# Designing a nanobody against a bacterial toxin

The target is a bacterial toxin, or possibly one domain of it: MIIWDREKNEWLKKERNISFEDIELAILEDRVIDILEHPNREKYLNQKLLIVEIENYAYVAPYVEDEEGNIFLKTIFPSRKYTKKYLRGGKNDK

The starting nanobody, numbered sequentially along its chain: EVQLVESGGGLVQPGGSLRLSCAASGFNDITLRLAWYRQAPGKGRELVAGIPLGVLIAYADSVKGRFTISRDNAKNTLYLQMNSLRPEDTAVYYCAARVLLRGPGSLIVDYWGQGTLVTVSS

A model of the two together, with the target as the first chain:
């Protein structure tokens, strides 16, 4: 199952106009574009990045997975870097 | 390579039940979705039920409460239990997997089974 902190979700709705339910809907609507290991493994051991497309923009939802396969979503942020990489033709090389 | 083989289709009377199976093999990459689709004659292929990321379950509105999707991870088998069948459920049913391939550059690939025919008729 997918789980999250209720108070974090309310903060996201207020401060970022996004919610964990939006991530859930994106998954249900087949809008996952990548899953990455967290780039800062020293600080965020065992976290992965769920990258989803919402309205032609990339959003990142860091998460942890337990041994039972449950997914705990930590937060959500929009990403210019991943929007450019996945949704604008990937012109980061060269 | 992912291979998907459906079975369990057939002819059934309205109100009857069928259980479809999909034997899956070759999963070496991240599975984004396991799903059942169907295609009635003269219509497009539509989602019936899916298990995105193995943690969510989605049903088409037309089958909610009548169909149950499940999987057996040990056997790599996806199931569709179809109850209270109606003539409108007549279609070819397809097992599908959406897979994220790891390698130089990530790639999303859809794999399809050959389909199994379900006919609901008096």
């Amino acid at each position: 199952m997918i789980i999250w902190d209720r108070e974090k979700n309310e903060w996201l709705k207020k401060e970022r106009n996004i919610s964990f339910e939006d991530i859930e809907l994106a998954i249900l609507e087949d809008r996952v574009i990548d899953i990455l290991e967290h780039p800062n493994r020293e600080k965020y051991l065992n976290q992965k990045l769920l990258i989803v497309e919402i309205e032609n923009y990339a959003y990142v939802a860091p998460y942890v997975e337990d041994e039972e396969g449950n997914i705990f979503l930590k937060t959500i942020f929009p990403s210019r870097k991943y929007t450019k990489k996945y949704l604008r033709g990937g012109k980061n090389d060269k | 390579e992912v291979q998907l083989v459906e079975s369990g289709g057939g002819l059934v009377q309205p109100g009857g039940s069928l259980r479809l199976s999909c034997a899956a093999s070759g999963f070496n990459d991240i599975t984004l979705r396991l799903a059942w689709y169907r295609q009635a004659p003269g219509k497009g292929r539509e989602l019936v039920a899916g298990i995105p990321l193995g943690v969510l379950i989605a049903y088409a509105d037309s089958v909610k409460g009548r169909f149950t999707i499940s999987r057996d991870n040990a056997k790599n088998t996806l199931y569709l239990q179809m109850n209270s069948l109606r003539p409108e459920d007549t279609a070819v049913y397809y097992c599908a997997a959406r897979v994220l391939l790891r390698g130089p550059g990530s790639l999303i690939v859809d794999y399809w089974g050959q389909g199994t025919l379900v006919t609901v008729s008096s």

All structures and binding effects described here are computed predictions, not measurements.

## CDR2 and the target's aspartates

Problem: In round 1, what follows from mutating the nanobody's valine 55 to phenylalanine and arginine 98 to lysine?

Solution: The variant is a far poorer predicted binder, so the start remains the working design. Binder Val55 rests against target Met1, Ile2 and Ile71, while binder Arg98 packs against target Asp30 and forms a salt bridge with it. The variant cannot be placed reliably on the toxin. The ring may crowd a hydrophobic patch, or lysine may keep arginine's charge without its geometry.

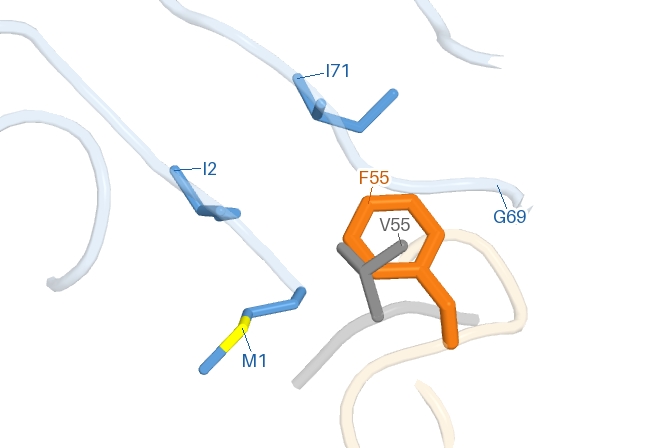
Valine 55 to phenylalanine, with the old side chain gray, the new one orange, and target Met1, Ile2, Gly69 and Ile71 blue. Dashes in these pictures mark polar contacts in a single prediction; some don't hold up in repeat predictions, and the text doesn't count them.

Problem: Round 2 changes the binder's arginine 102 to lysine and leucine 107 to arginine. How does it compare?

Solution: It ranks higher and becomes the working design. Like the arginine before it, Lys102 makes a salt bridge with target Asp34 and a hydrogen bond to the backbone of target Ile35. Position 107 has no steady contact before or after, so the contacts do not explain the gain.

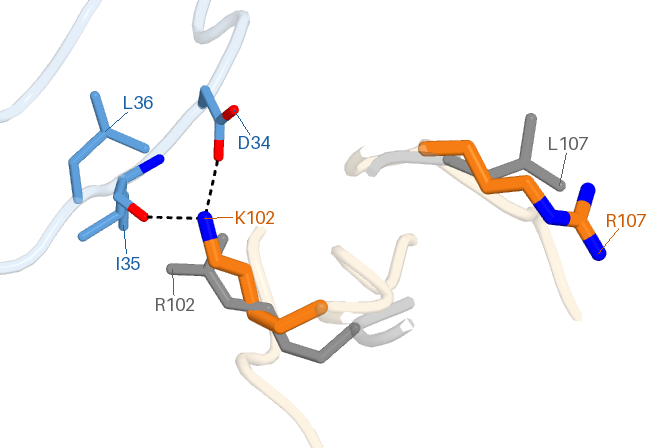
Arginine 102 to lysine and leucine 107 to arginine, with target Asp34, Ile35 and Leu36.

Problem: What happens in round 3, with the binder's leucine 32 changed to tryptophan and valine 55 to isoleucine?

Solution: The modelled interface deteriorates sharply, and both mutations are dropped. In the working design, Leu32 touches target Val32, and Val55 meets target Met1, Ile2 and Ile71. Both replacements are hydrophobic but larger. Crowding is plausible, though no dependable pose emerges to show it.

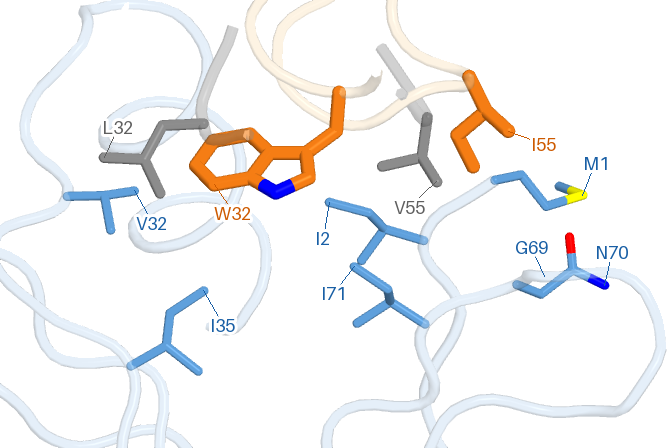
Leucine 32 to tryptophan and valine 55 to isoleucine, overlaid on the earlier pose with target Met1, Ile2, Val32, Ile35 and Ile71.

Problem: Round 4 takes the binder's proline 52 to leucine and arginine 98 to tryptophan. What is the effect?

Solution: The predicted effect is strongly negative, and the working design stands. Pro52 lies against target Ile27, and Arg98 pairs with target Asp30. The new contacts are uncertain, but tryptophan cannot form a salt bridge, so leucine need not be at fault.

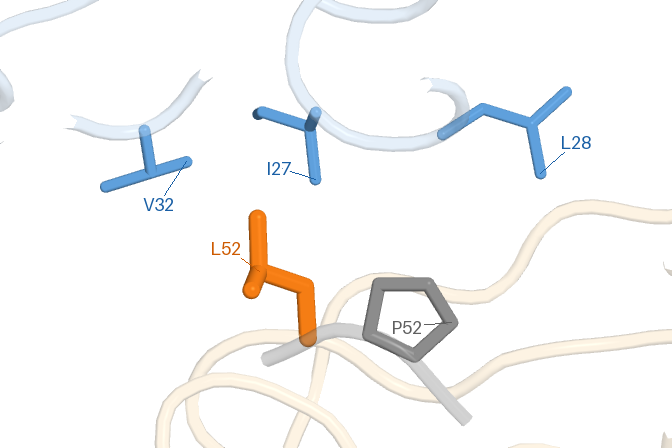
Proline 52 to leucine, with target Ile27, Leu28 and Val32.

Problem: How does the binder fare in round 5, with alanine 58 to leucine and lysine 102 to arginine?

Solution: It ranks about the same, and neither mutation is kept. Ala58 only grazes target Leu28, whereas leucine packs against it. The restored Arg102, however, does not hold the bonds that lysine makes to target Asp34 and Ile35. A gain and a loss may cancel.

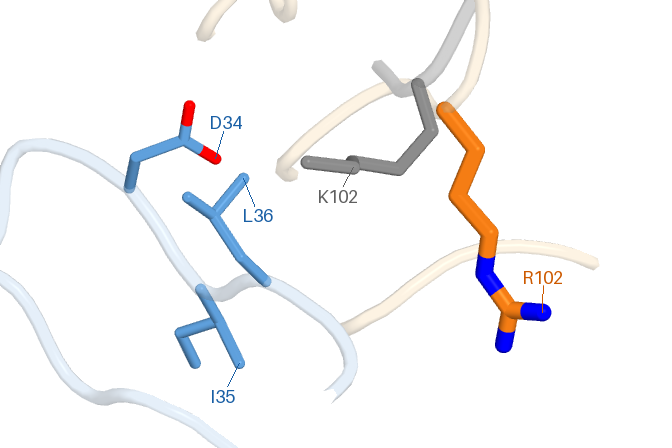
Lysine 102 to arginine, with target Asp34, Ile35 and Leu36.

## CDR3 along the target strand

Problem: Round 6 mutates the binder's arginine 98 to leucine and serine 106 to asparagine. What should we expect?

Solution: The variant is expected to be a much weaker binder and is set aside. Arg98 pairs with target Asp30, and Ser106 hydrogen-bonds to target Asp34. Leucine removes the charge, and asparagine moves the hydrogen-bonding group farther out. Either could matter, but the variant's placement is unresolved.

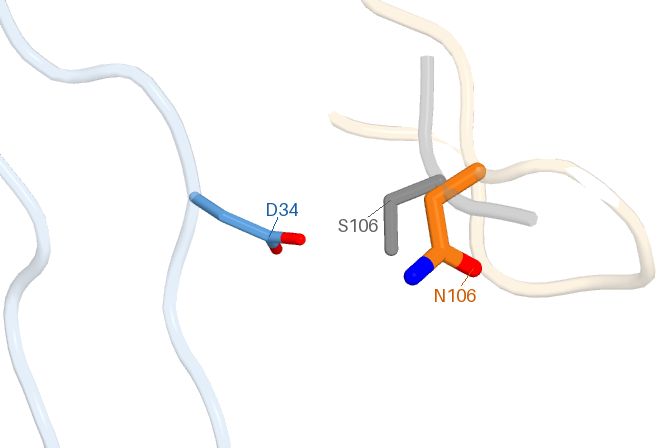
Serine 106 to asparagine, overlaid on the earlier pose with target Asp34.

Problem: In round 7, how do leucine 56 to isoleucine and leucine 100 to histidine affect the binder?

Solution: It ranks far lower, so both leucines stay. Leu56 nestles among target Ile2, Glu24, Ile27 and Leu28, and Leu100 lies against target Asp34 and Ile35. With no trustworthy model of the new complex, we can only suspect that isoleucine's branching or histidine's polarity disturbs this packing.

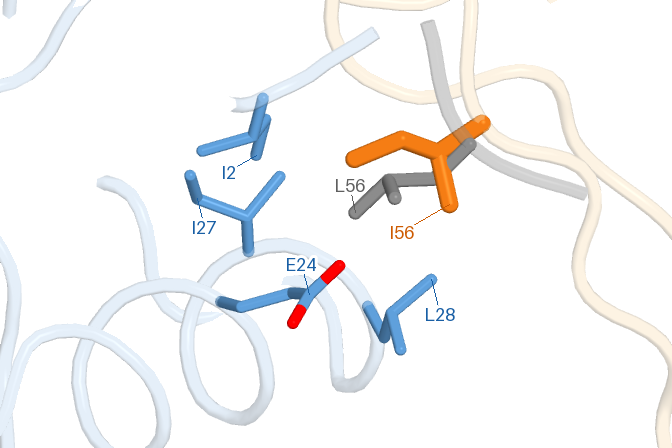
Leucine 56 to isoleucine, with target Ile2, Glu24, Ile27 and Leu28.

Problem: Round 8 changes the binder's isoleucine 57 to phenylalanine and serine 106 to tyrosine. Which way does the prediction move?

Solution: The result is a poorer predicted binder and is not kept. Position 57 just brushes target Leu28 with either side chain. Tyr106 packs against target Asp34 and Leu36 but lacks serine's hydrogen bond to that aspartate, suggesting that the added surface may not repay the lost bond.

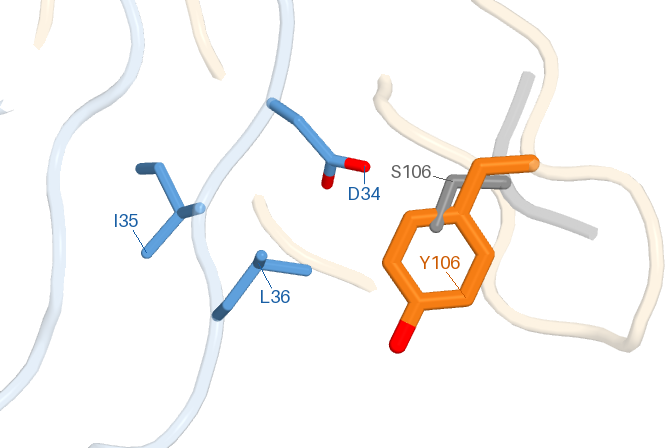
Serine 106 to tyrosine, with target Asp34, Ile35 and Leu36.

Problem: What comes of round 9, which takes the binder's leucine 100 to tryptophan and isoleucine 108 to asparagine?

Solution: The modelled interface deteriorates greatly, and the pair is discarded. The original residues cover a target strand, Leu100 meeting its Asp34 and Ile35, and Ile108 its Ile33. A bulky ring or a polar amide may suit that surface poorly, although the new contacts cannot be assigned.

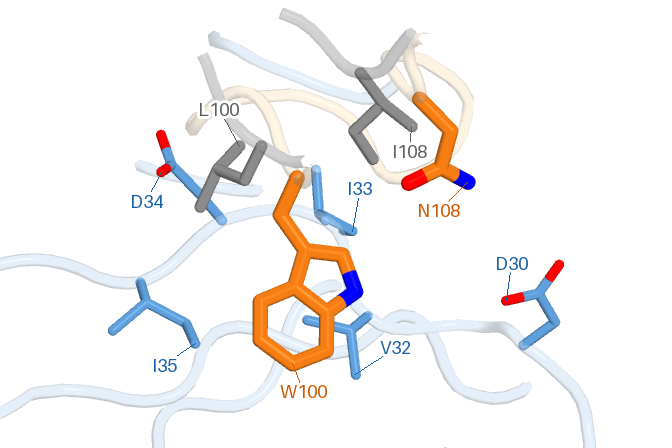
Leucine 100 to tryptophan and isoleucine 108 to asparagine, overlaid on the earlier pose with target Ile33, Asp34 and Ile35.

Problem: Round 10 mutates the binder's alanine 58 to threonine and isoleucine 108 to leucine. Where does it rank?

Solution: It ranks far lower than the working design, which is retained. Ala58 scarcely reaches target Leu28, and Ile108 sits against target Ile33. The variant has no convincing position on the toxin. Side-chain shape may matter at 108, but threonine could equally be responsible.

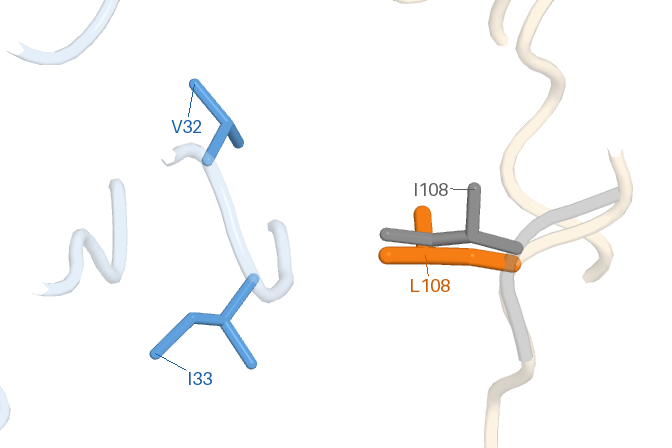
Isoleucine 108 to leucine, with target Val32 and Ile33.

## The target helix and its neighbours

Problem: In round 11, what do valine 55 to tyrosine and arginine 98 to asparagine do to the binder?

Solution: Their predicted effect is severely negative, and neither goes forward. Tyrosine may be too large for valine's place against target Met1, Ile2 and Ile71, and neutral asparagine cannot replace the salt bridge to target Asp30. The model is too uncertain to separate these explanations.

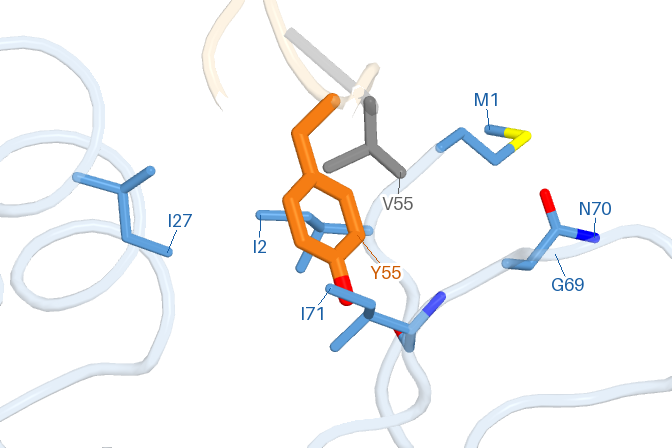
Valine 55 to tyrosine, overlaid on the earlier pose with target Met1, Ile2, Ile27 and Ile71.

Problem: Round 12 changes the binder's leucine 32 to threonine and leucine 56 to valine. How does it fare?

Solution: A much weaker binder is expected, so the working design is unchanged. Leu32 reaches target Val32, while Leu56 spans target Ile2 and the helix residues Glu24, Ile27 and Leu28. The smaller replacements may fall short, though there is no reliable pose to check.

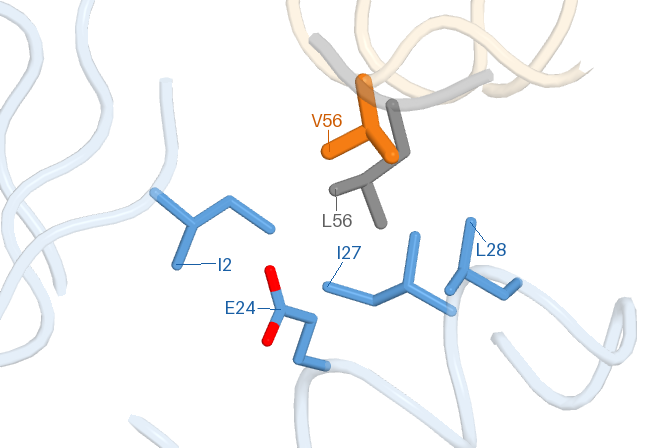
Leucine 56 to valine, with target Ile2, Glu24, Ile27 and Leu28.

Problem: What about round 13, with the binder's leucine 32 mutated to tyrosine and leucine 56 to arginine?

Solution: This is also a far poorer predicted binder and is dropped. The same contacts with target Val32, Ile2 and the helix are at stake, and their fate is unclear. Arginine could in principle pair with target Glu24, but it also brings charge to a mostly hydrophobic site. Together, the variants at 56 suggest a preference for leucine's shape and chemistry.

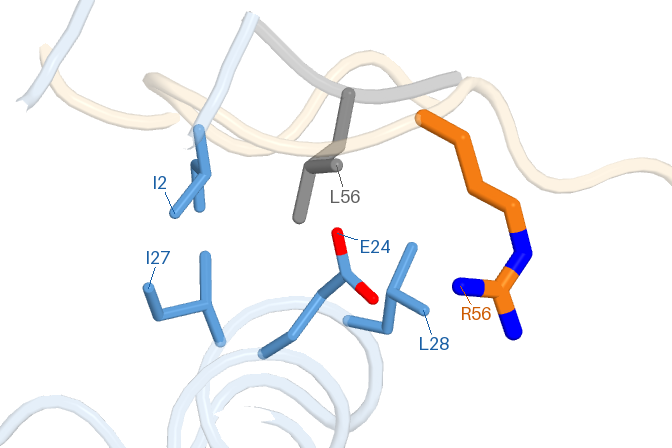
Leucine 56 to arginine, overlaid on the earlier pose with target Ile2, Glu24, Ile27 and Leu28.

Problem: Round 14 takes the binder's proline 52 to valine and alanine 58 to lysine. What is the outcome?

Solution: The modelled interface improves, and both mutations enter the working design. Val52 keeps proline's contact with target Ile27. Where alanine hardly met target Leu28, Lys58 hydrogen-bonds to its backbone. A long side chain reaching a carbonyl near the helix end could explain the gain, though valine may contribute.

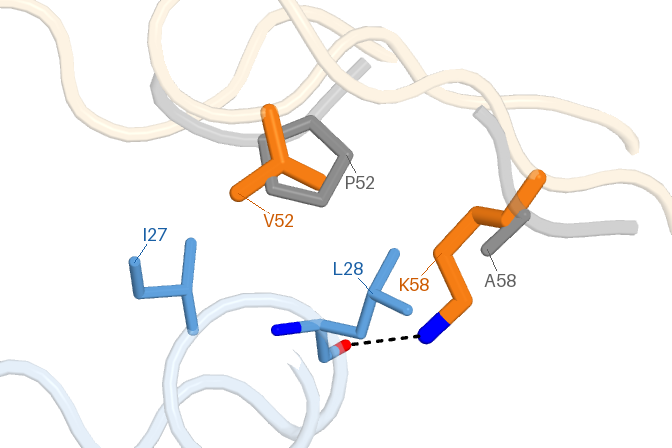
Proline 52 to valine and alanine 58 to lysine, with target Ile27 and Leu28.

Problem: How does the binder respond in round 15 to arginine 33 to lysine and arginine 98 to tyrosine?

Solution: It ranks lower, and both arginines stay. Each forms a salt bridge with target Asp30. Lys33 preserves its bridge, but Tyr98 finds no lasting contact, and binder Ile108 loses its packing against target Ile33. Position 98 therefore seems the likelier cause.

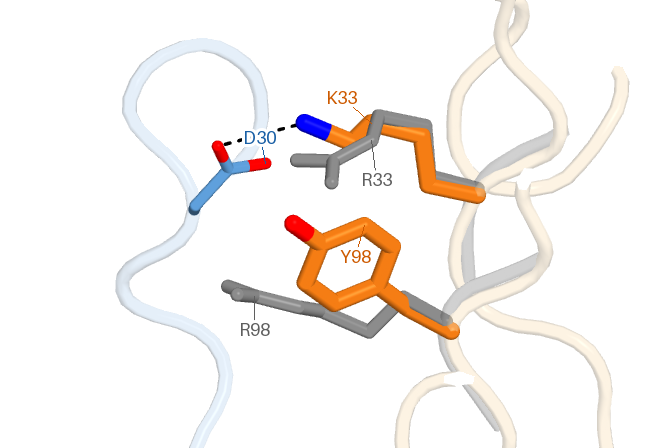
Arginine 33 to lysine and arginine 98 to tyrosine, with target Asp30.

Problem: Round 16 mutates the binder's valine 52 to tyrosine and valine 99 to leucine. What follows?

Solution: The variant is a far better predicted binder and becomes the working design. Val52 touches only target Ile27, whereas Tyr52 covers target Leu28 too. Position 99 makes no steady target contact in either form. Broader cover of the hydrophobic helix surface is a plausible reason, but an indirect effect of Leu99 cannot be excluded.

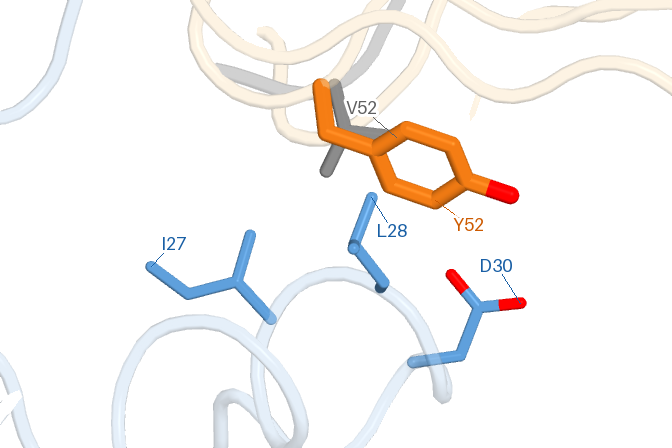
Valine 52 to tyrosine, with target Ile27, Leu28 and Asp30.

Problem: In round 17, what is the effect of changing the binder's tyrosine 52 to phenylalanine and proline 104 to glycine?

Solution: The predicted effect is roughly neutral, and the working design stands. Phe52 covers target Ile27 and Leu28 as tyrosine does, and neither residue at 104 holds on to the target. The ring appears to matter more than its hydroxyl.

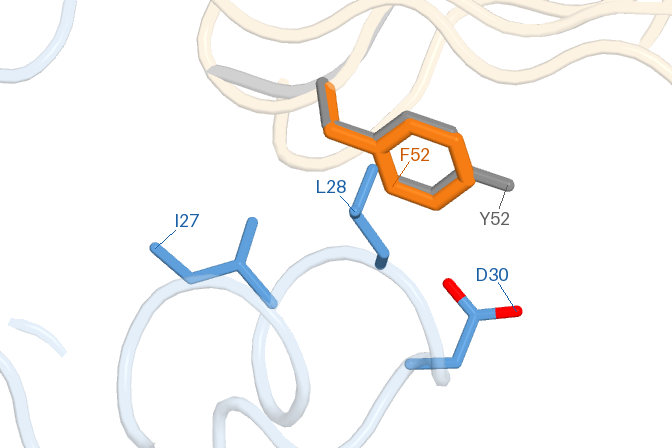
Tyrosine 52 to phenylalanine, with target Ile27, Leu28 and Asp30.

Problem: Round 18 takes the binder's arginine 98 to threonine and isoleucine 108 to tyrosine. How does it compare?

Solution: It ranks far lower and is discarded. In place of isoleucine's contact with target Ile33, Tyr108 packs against target Asp30 and Val32 and hydrogen-bonds to their backbones. But Thr98 loses arginine's packing and salt bridge with target Asp30, and binder Lys58 loses its bond to target Leu28. The new contacts apparently fail to cover these losses.

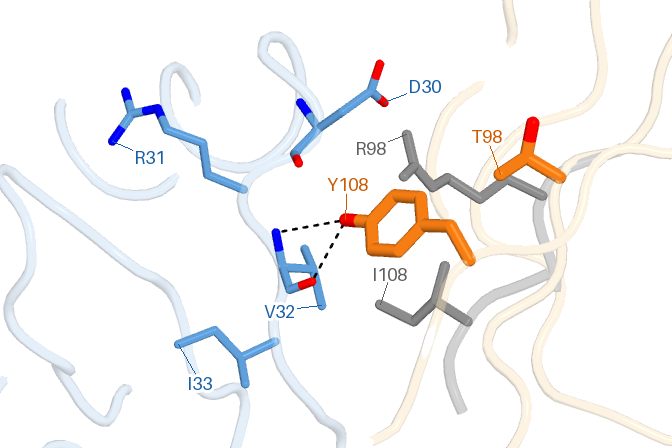
Arginine 98 to threonine and isoleucine 108 to tyrosine, with target Asp30, Arg31, Val32 and Ile33.

Problem: What does round 19 yield, with the binder's threonine 31 mutated to isoleucine and tyrosine 52 to phenylalanine?

Solution: Binding is expected to be about as strong, and neither mutation is adopted. Position 31 has no persistent target contact either way. Phe52 retains the packing against target Ile27 and Leu28, again suggesting that the hydroxyl adds little.

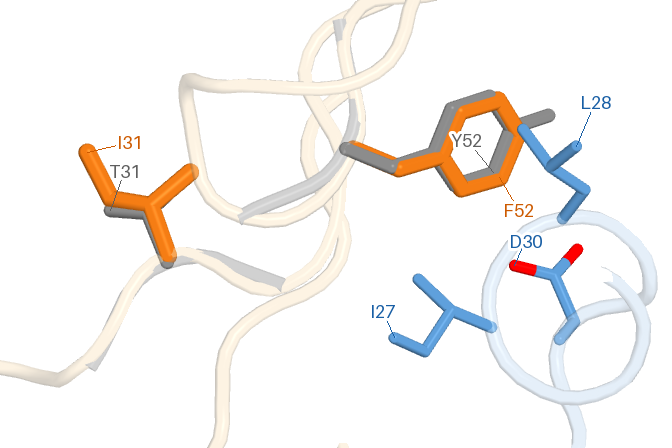
Threonine 31 to isoleucine and tyrosine 52 to phenylalanine, with target Ile27, Leu28 and Asp30.

## The whole interface

The best design comes from round 16. It ranks far higher than the start, and its interface is predicted with confidence. It carries proline 52 to tyrosine, alanine 58 to lysine, valine 99 to leucine, arginine 102 to lysine and leucine 107 to arginine.

Its sequence: EVQLVESGGGLVQPGGSLRLSCAASGFNDITLRLAWYRQAPGKGRELVAGIYLGVLIKYADSVKGRFTISRDNAKNTLYLQMNSLRPEDTAVYYCAARLLLKGPGSRIVDYWGQGTLVTVSS

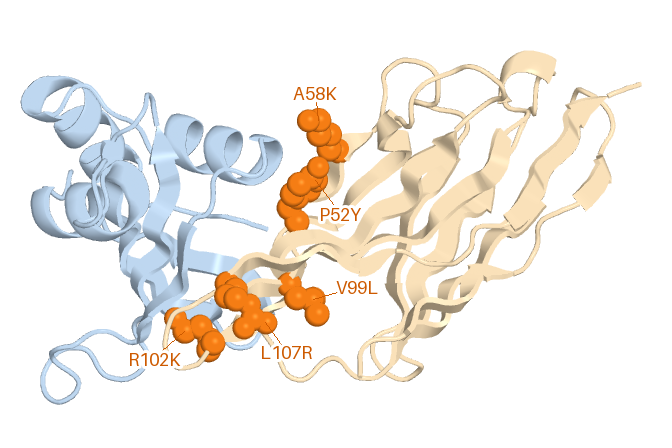
The final complex, with the target pale blue, the binder pale orange and side chains that differ from the start as orange spheres.

The predictions favor hydrophobic cover from CDR2. An aromatic ring at binder position 52 suits target Ile27 and Leu28, alongside binder Leu53 and Leu56. A compact binder Val55 meets target Met1, Ile2 and Ile71, and binder Lys58 reaches the helix backbone. On the neighbouring surface, the favored side chains are aliphatic: binder Ile30 and Leu100 at target Ile35, binder Leu32 at target Val32, and binder Ile108 at target Ile33.

The predictions also favor charged and polar partners for the toxin's aspartates: binder Arg33 and Arg98 for target Asp30, and binder Lys102 and a small hydrogen-bonding Ser106 for target Asp34.

They argue against giving up the binder's Arg98, enlarging its Val55 or Ser106, or reshaping its Leu32, Leu56, Leu100 or Ile108. Every variant with such a change ranks lower, even when the replacement is chemically similar, although the paired mutations leave each position's share uncertain.